# Nanobody mutants against LSm6

The target is the eukaryotic U6 snRNA-associated Sm-like protein LSm6.

Target sequence: MSRKEPLSQFIQQIHGRPVVVKLNSGVDYRGVLACLDGYMNIALEQTEEYVNGQLKEKYGDAFLRGNNVLYISSQKRRYN

Starting nanobody, numbered sequentially along the chain: DVQLVESGGGLVQPGGSLRLSCAASGFTFSSSDMGWFRQAPGKEREFIGAITAGDSRPFYAISEKGRFTISRDNSKNTLYLQMNSLRPEDTAVYYCAKGINSQVISYSIFVYWGQGTLVTVSS

A model of the two together, with the target as the first chain:
């Protein structure tokens, strides 16, 4: 028997998809979500770091500590 | 004077297991993200994975197929790589590495390296 949580449902929907992860520092990371655990530790593929909307660095596989994560969201498509 | 000394390499048959160790000194081990890399003959260095400071949470390269396990023992200042179901293509020199402080953990933060230990998997 498993307990259903809103975050669990969201994680299942966005797994393997492009996401934006904002850290408490204000820095954004964009990449393909490879793994997310219950402590908000996040593994990304094809990861890019953005500061003030400007691309600052490209990483390959990257890991973000959950205690630094402010939120995670899906990347919005441009257009309608 | 960061020092990293890998050990535990050797000759092993396909399907076998091997545990590598990395003895660390010259820095506060428990506060450092640590990683494993390997380099097969004639190939570029390949990131295997890392383990975080503090929580000791392992993170593996996406190409890793789940045969390897990274762990650490902060009381012994030692990093481990457990390798199972070894194959001839796992033949390589395996390197322990220490990361710099960073909010993102990736292959690029690892700037201090050991001398490596050779693992040979005979076909």
């Amino acid at each position: 028997m498993s307990r259903k949580e809103p975050l669990s449902q969201f994680i299942q929907q966005i797994h393997g998809r492009p996401v934006v992860v904002k850290l408490n520092s204000g820095v954004d990371y964009r990449g393909v979500l490879a793994c997310l655990d219950g402590y908000m530790n996040i593994a990304l593929e094809q990861t890019e770091e953005y500061v003030n909307g400007q691309l600052k660095e490209k990483y390959g596989d990257a890991f973000l500590r959950g205690n630094n994560v402010l939120y995670i969201s899906s990347q919005k498509r441009r257009y309608n | 004077d960061v020092q990293l000394v890998e050990s535990g390499g050797g000759l092993v048959q396909p399907g076998g297991s091997l545990r590598l160790s990395c003895a660390a000194s010259g820095f506060t081990f428990s506060s450092s993200d640590m990683g494993w890399f390997r380099q097969a003959p004639g190939k570029e260095r390949e990131f295997i994975g890392a383990i975080t400071a503090g929580d000791s949470r392992p993170f593996y390269a996406i190409s890793e197929k789940g045969r390897f396990t990274i762990s650490r023992d902060n009381s012994k200042n030692t990093l481990y790589l457990q390798m199972n179901s070894l194959r001839p293509e796992d033949t390589a020199v395996y390197y322990c590495a220490k990361g710099i402080n960073s909010q993102v953990i990736s292959y690029s933060i690892f700037v201090y390296w050991g001398q490596g230990t050779l693992v040979t998997v005979s076909s």

All structures and binding effects described here are computed rather than measured, so however plausible they look, they remain predictions.

## Gln103Asp and Ser106Pro

The first mutant combines Gln103Asp and Ser106Pro in the nanobody's CDR3, and predicted binding is much weaker. In the parent sequence, Gln103 rests against target Leu23 and hydrogen-bonds to Ser25 and Tyr29, while Ser106 lies against target Tyr59 and Ala62. The mutant cannot be placed reliably on the target.

Aspartate is shorter than glutamine and lacks its amide donor, and proline restricts the backbone. Either could be responsible, and neither is kept.

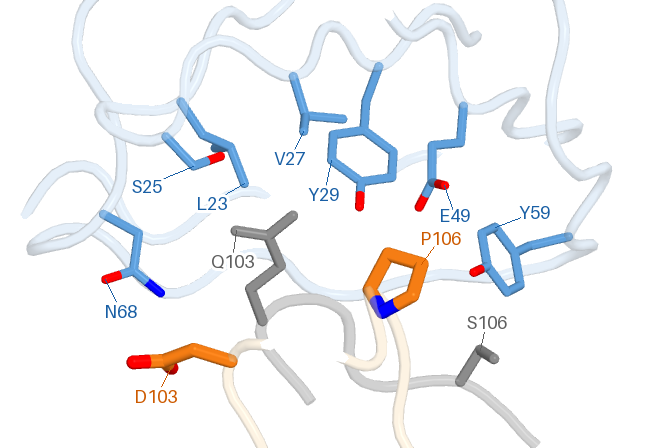
Gln103Asp and Ser106Pro overlaid on the parent pose, with old side chains in gray, new ones in orange and target residues, including Leu23, Ser25, Tyr29 and Tyr59, in blue. Each close-up shows one of several predicted models, with close polar atoms joined by dashes; some don't hold up in repeat predictions, and the text doesn't count them.

## Ile105Ser

Ile105Ser, also in CDR3, is predicted to be strongly deleterious. Ile105 makes a main-chain hydrogen bond with the backbone of target Phe63 and lies against both Phe63 and Arg65. With serine, no dependable bound arrangement emerges. Serine could in principle make the same backbone bond, so the likely loss is the nonpolar bulk that covers the target's ring. The parent sequence stands.

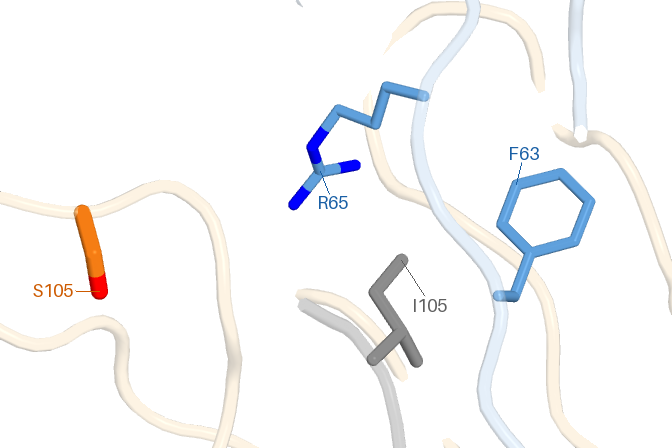
Ile105Ser superimposed on the parent pose, beside target Phe63 and Arg65.

## Ala53Gly

With Ala53Gly in CDR2, predicted binding is stronger. Ala53 only grazes target Arg65, whereas Gly53 hydrogen-bonds to it through the backbone. Glycine allows conformations that other residues resist, and removing the methyl group may let the loop turn its main chain toward the arginine. A mutation can thus add a contact by taking atoms away. Gly53 becomes part of the parent sequence.

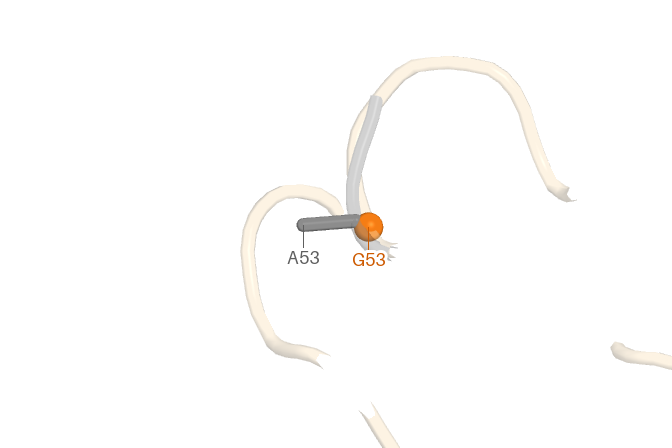
Ala53Gly in close-up, with no target residue near enough to be drawn.

## Arg57Ile

The CDR2 mutation Arg57Ile is predicted to be beneficial. Arg57 forms a salt bridge with target Asp37 in the starting design, but in the current parent sequence it simply leans on target Tyr39. Ile57 instead meets target Asn41 and Phe63. A compact hydrophobic side chain probably suits that aromatic ring better than a long, flexible, charged one. Ile57 is carried forward alongside Gly53.

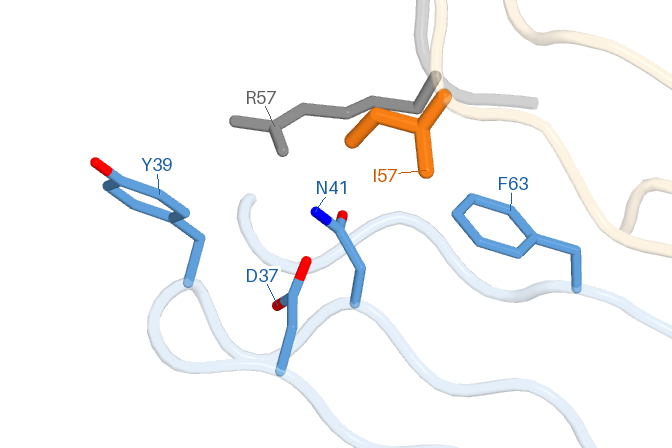
Arg57Ile among target Asp37, Tyr39, Asn41 and Phe63.

## Gln103Met

Gln103Met makes predicted binding much weaker. The glutamine's contact with target Leu23 and its hydrogen bonds to Ser25 and Tyr29 disappear, and methionine settles against target Asn68. The two side chains are similar in size, which suggests that this CDR3 position depends on the polar amide and that filling the space is not enough. Gln103 stays.

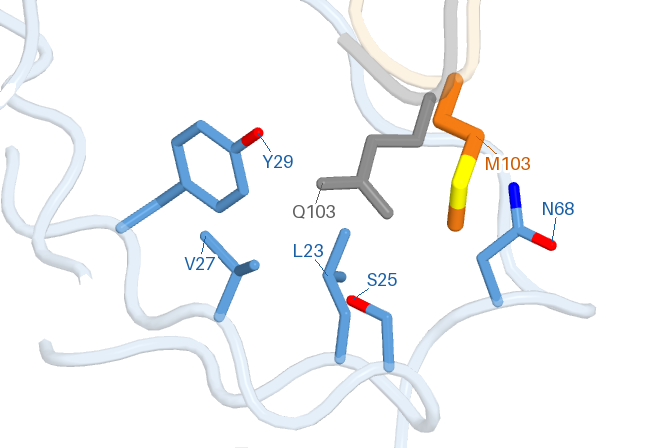
Gln103Met with target Leu23, Ser25, Tyr29 and Asn68.

## Ser106Tyr

Ser106Tyr is predicted to be highly deleterious. The small serine fits against target Tyr59 and Ala62, but the tyrosine mutant has no trustworthy position on the target. A neighbouring aromatic ring can look like an invitation to stack another, yet there is probably too little room here. The mutation is dropped.

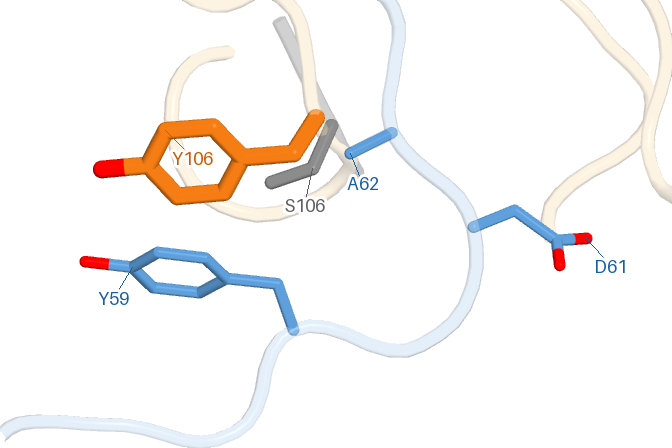
Ser106Tyr near target Tyr59, Asp61 and Ala62.

## Ser106Thr

Predicted binding is weaker with Ser106Thr. Threonine keeps the serine's contacts with target Tyr59 and Ala62, but the neighbouring binder residue, Tyr107, loses its own contact with Tyr59. The extra methyl group may nudge the loop aside, a reminder to look beyond the mutated residue even after a conservative change. The parent sequence keeps serine.

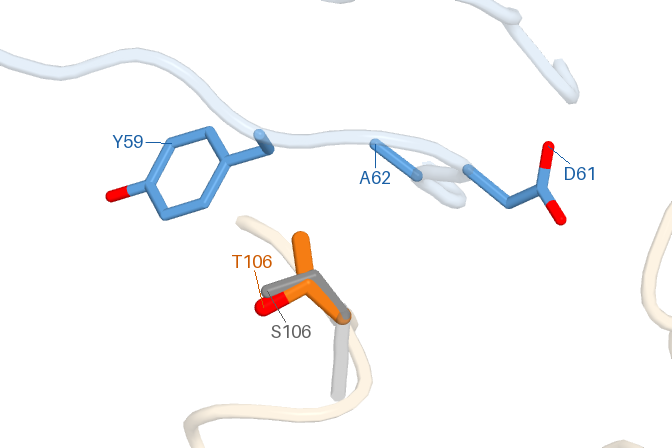
Ser106Thr beside target Tyr59, Asp61 and Ala62.

## Gln103Ser

Gln103Ser is predicted to be deleterious. Serine makes only glancing contact with target Leu23, Tyr29 and several nearby residues, and the hydrogen bonds to target Ser25 and Tyr29 are gone. Its hydroxyl can form such bonds, but the side chain is presumably too short to reach these partners. The penalty is smaller than for methionine, perhaps because a small residue needs no room made for it. The parent sequence is unchanged.

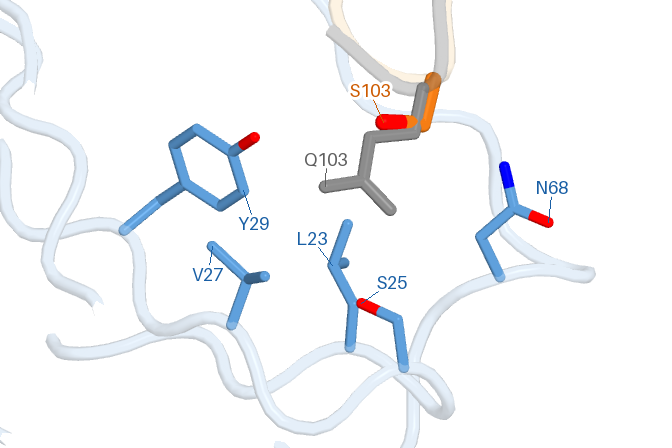
Gln103Ser with target Leu23, Ser25, Val27 and Tyr29.

## Tyr107Ile

For Tyr107Ile in CDR3, predicted binding is far weaker. Tyr107 lies against target Tyr59, whereas isoleucine merely brushes target Asp61. The binder's Phe59, in CDR2, also loses contact with target Ala62. A side chain that branches close to the backbone may disturb how the loops sit together, though the contacts alone do not explain so large an effect. The mutation is not retained.

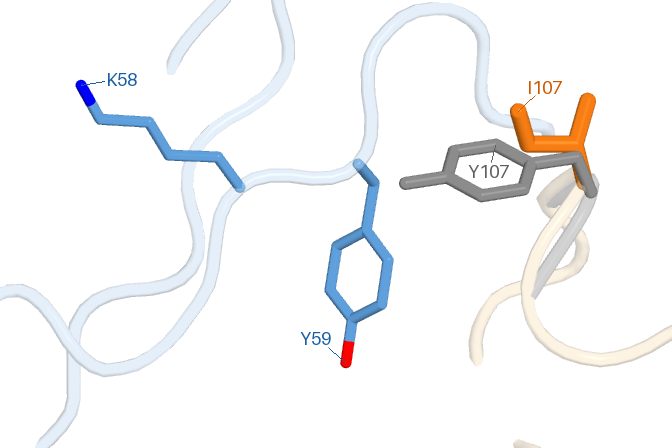
Tyr107Ile next to target Lys58 and Tyr59.

## Val104Trp

Val104Trp is predicted to be severely deleterious. In the parent sequence, this CDR3 valine nestles among target Tyr29, Tyr59 and Leu64. The tryptophan mutant yields no reliable complex. Both residues are hydrophobic, so the likely problem is shape, with an indole ring too large for a hollow that accommodates valine. Val104 remains.

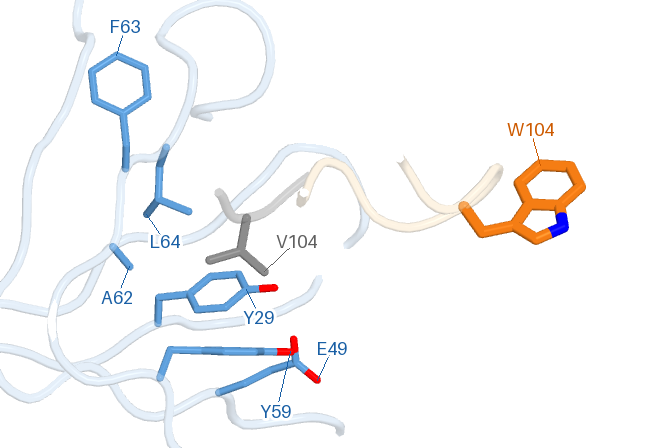
Val104Trp overlaid on the parent pose, among target residues including Tyr29, Tyr59 and Leu64.

## Ile57Tyr

Ile57Tyr gives weaker predicted binding. Tyrosine preserves the isoleucine's contacts with target Asn41 and Phe63 and adds a hydrogen bond to target Asp37, so the contacts do not account for the result. One possibility is that the new bond fails to repay the cost of stripping water from the hydroxyl and carboxylate. The parent sequence retains Ile57.

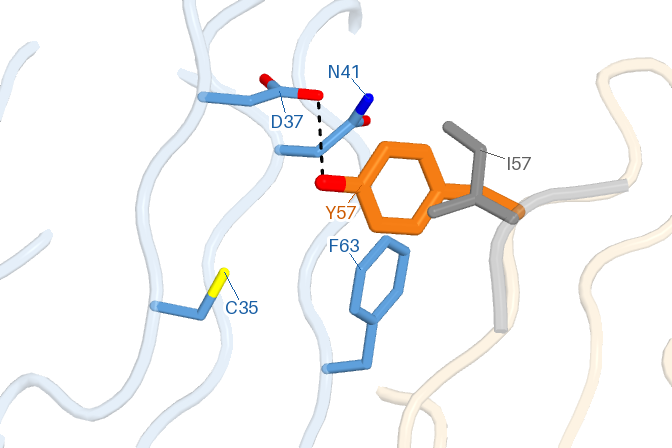
Ile57Tyr with target Cys35, Asp37, Asn41 and Phe63.

## Gln103Trp

Predicted binding is much weaker for Gln103Trp. Tryptophan still touches target Leu23 and also presses against Ser25 and Asn68, but it makes neither of the glutamine's hydrogen bonds to Ser25 and Tyr29. As with methionine, nonpolar contact appears to be a poor substitute for well-placed polar bonds. The mutant is set aside.

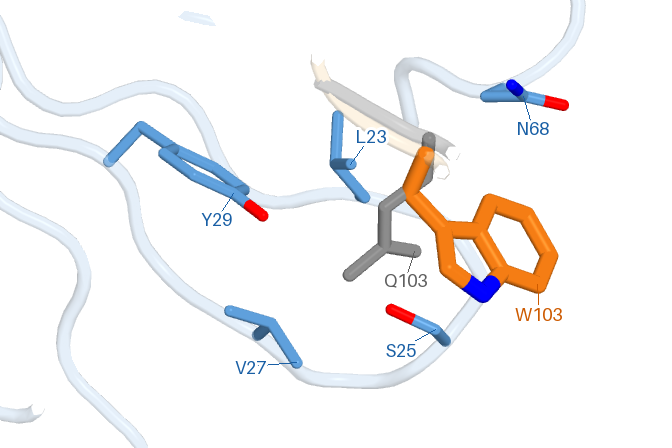
Gln103Trp among target Leu23, Ser25, Tyr29 and Asn68.

## Thr52Asp and Ile105Ala

Together, Thr52Asp in CDR2 and Ile105Ala in CDR3 are predicted to be strongly deleterious. In the parent sequence, Thr52 contacts target Phe63 and Arg65, while Ile105 rests on Phe63 and pairs with its backbone. The double mutant's placement is too uncertain to assign contacts.

Aspartate might seem a good partner for the arginine, but it also brings charge next to the phenyl ring, while alanine removes hydrophobic cover. The latter would agree with Ile105Ser, although the two effects cannot be separated. Neither mutation is kept.

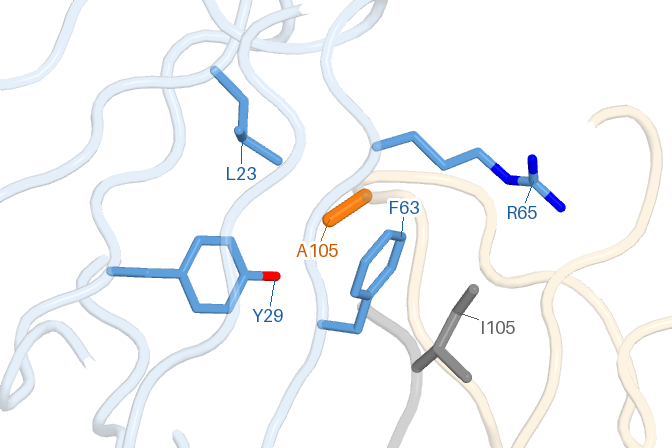
Ile105Ala laid over the parent pose, with target Leu23, Tyr29, Phe63 and Arg65.

## Gln103Phe

With Gln103Phe, predicted binding is far weaker. No convincing bound structure is obtained to compare with the glutamine's contacts at target Leu23, Ser25 and Tyr29. A phenyl ring cannot reproduce the amide's hydrogen bonds, and its rigid bulk probably adds to the difficulty. Glutamine stays in the parent sequence.

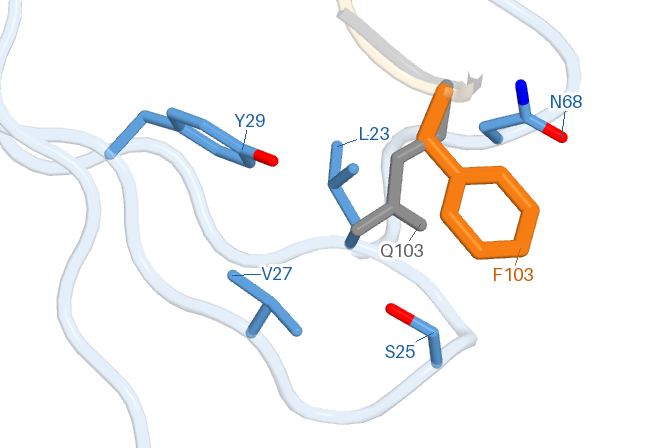
Gln103Phe near target Leu23, Ser25, Val27 and Tyr29.

## Gln103His and Ser106Arg

The pairing of Gln103His with Ser106Arg is predicted to be highly deleterious. The parent residues engage target Leu23, Ser25 and Tyr29 from position 103, and Tyr59 and Ala62 from position 106, but the mutant lacks a well-defined binding position. Histidine is polar yet holds its donor and acceptor differently from glutamine, and arginine is far larger than serine. Either or both may be at fault, and both are discarded.

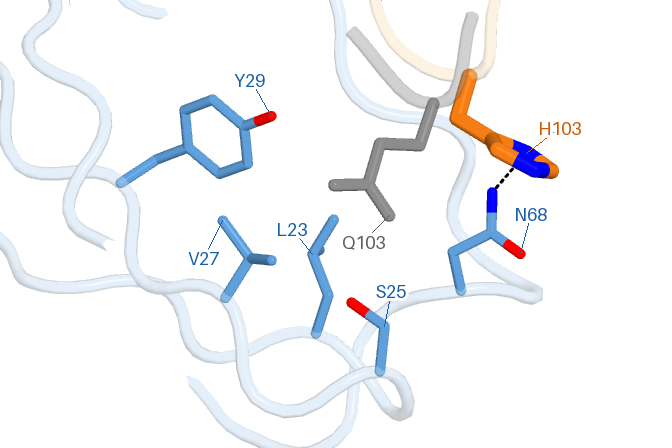
Gln103His with target Leu23, Ser25, Tyr29 and Asn68.

## Ser106Ile

Ser106Ile leaves predicted binding much weaker. Where serine sits against target Tyr59 and Ala62, isoleucine gives no credible docked structure. The single mutations here suggest a size limit, since threonine carries a penalty and the larger isoleucine and tyrosine carry much greater ones. The parent sequence does not change.

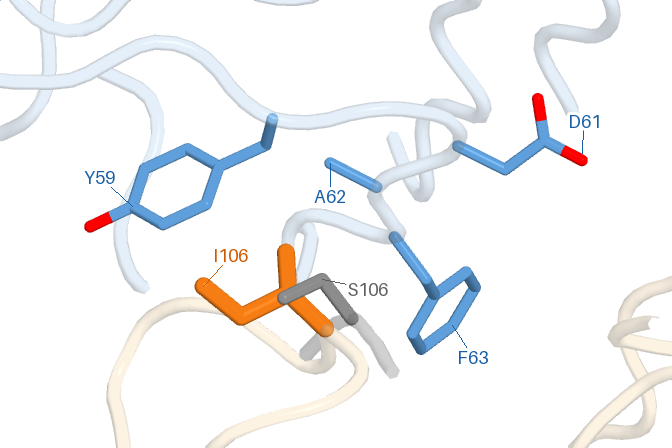
Ser106Ile beside target Tyr59, Asp61, Ala62 and Phe63.

## Ser106Ala and Tyr107Arg

The combination of Ser106Ala and Tyr107Arg is predicted to be beneficial. Ala106 keeps the serine's contacts with target Tyr59 and Ala62, so these do not require a hydroxyl. Arg107 gives up the tyrosine's contact with target Tyr59 and only skims Asp61.

Alanine may suit a tight, partly nonpolar spot, and arginine may gain some attraction to the nearby aspartate, although no salt bridge is seen. Neither mutation is tested alone, so neither can take the credit. The result also suggests that losing the Tyr59 contact is not the whole explanation for Tyr107Ile. Both mutations are carried forward.

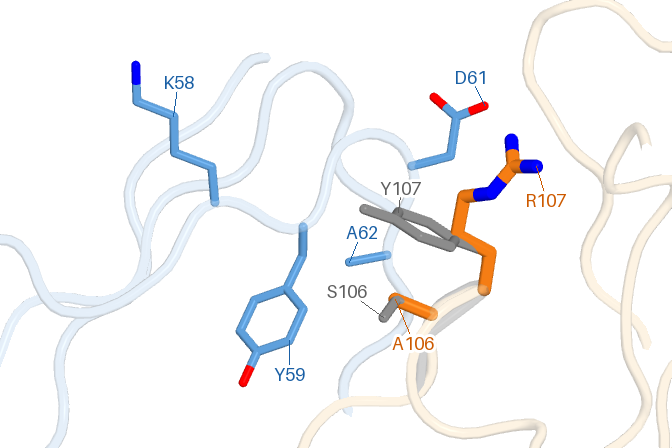
Ser106Ala and Tyr107Arg with target Lys58, Tyr59, Asp61 and Ala62.

## Ala53Gly, Arg57Ile, Ser106Ala and Tyr107Arg together

The highest-ranked design in the series carries these four mutations. Its predicted binding is much stronger than that of the starting nanobody, and its interface is modelled with confidence.

Final sequence: DVQLVESGGGLVQPGGSLRLSCAASGFTFSSSDMGWFRQAPGKEREFIGAITGGDSIPFYAISEKGRFTISRDNSKNTLYLQMNSLRPEDTAVYYCAKGINSQVIARSIFVYWGQGTLVTVSS

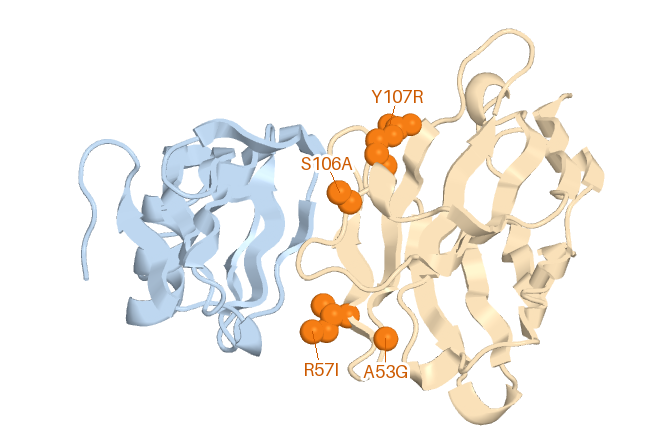
The whole final complex, with the target in pale blue, the binder in pale orange and the side chains that differ from the start as orange spheres.

## What LSm6 wants from a binder

The predictions favor a CDR3 that fits closely against the target's strands through binder positions 103 to 106. Position 103 prefers glutamine, whose amide reaches target Ser25 and Tyr29. Position 104 suits a compact hydrophobic residue, valine, among target Tyr29, Tyr59 and Leu64. Isoleucine at 105 covers target Phe63 while pairing with its backbone, and position 106 calls for something as small as alanine or serine against target Tyr59 and Ala62. Arginine at 107 is favored in combination with Ala106.

The rest of the modelled interface centres on target Phe63 and Arg65. Binder Thr52, Ile57 and Phe59 gather around the phenyl ring, with isoleucine preferred at 57 over arginine or tyrosine. Target Arg65 bonds to the backbone of binder Gly53 and forms salt bridges with binder Asp33 and Asp55, while the framework residue Ile62 meets target Glu45 and Asp61. Binder positions 33, 55, 59 and 62 are never mutated, so their roles rest on the modelled structure alone.

The predictions disfavor replacing the amide at 103, adding bulk at 104 or 106, placing a small polar residue at 105 and putting isoleucine at 107. Across the series, they tend to reward side chains that match the available space and polarity, and an extra contact does not by itself mean stronger predicted binding.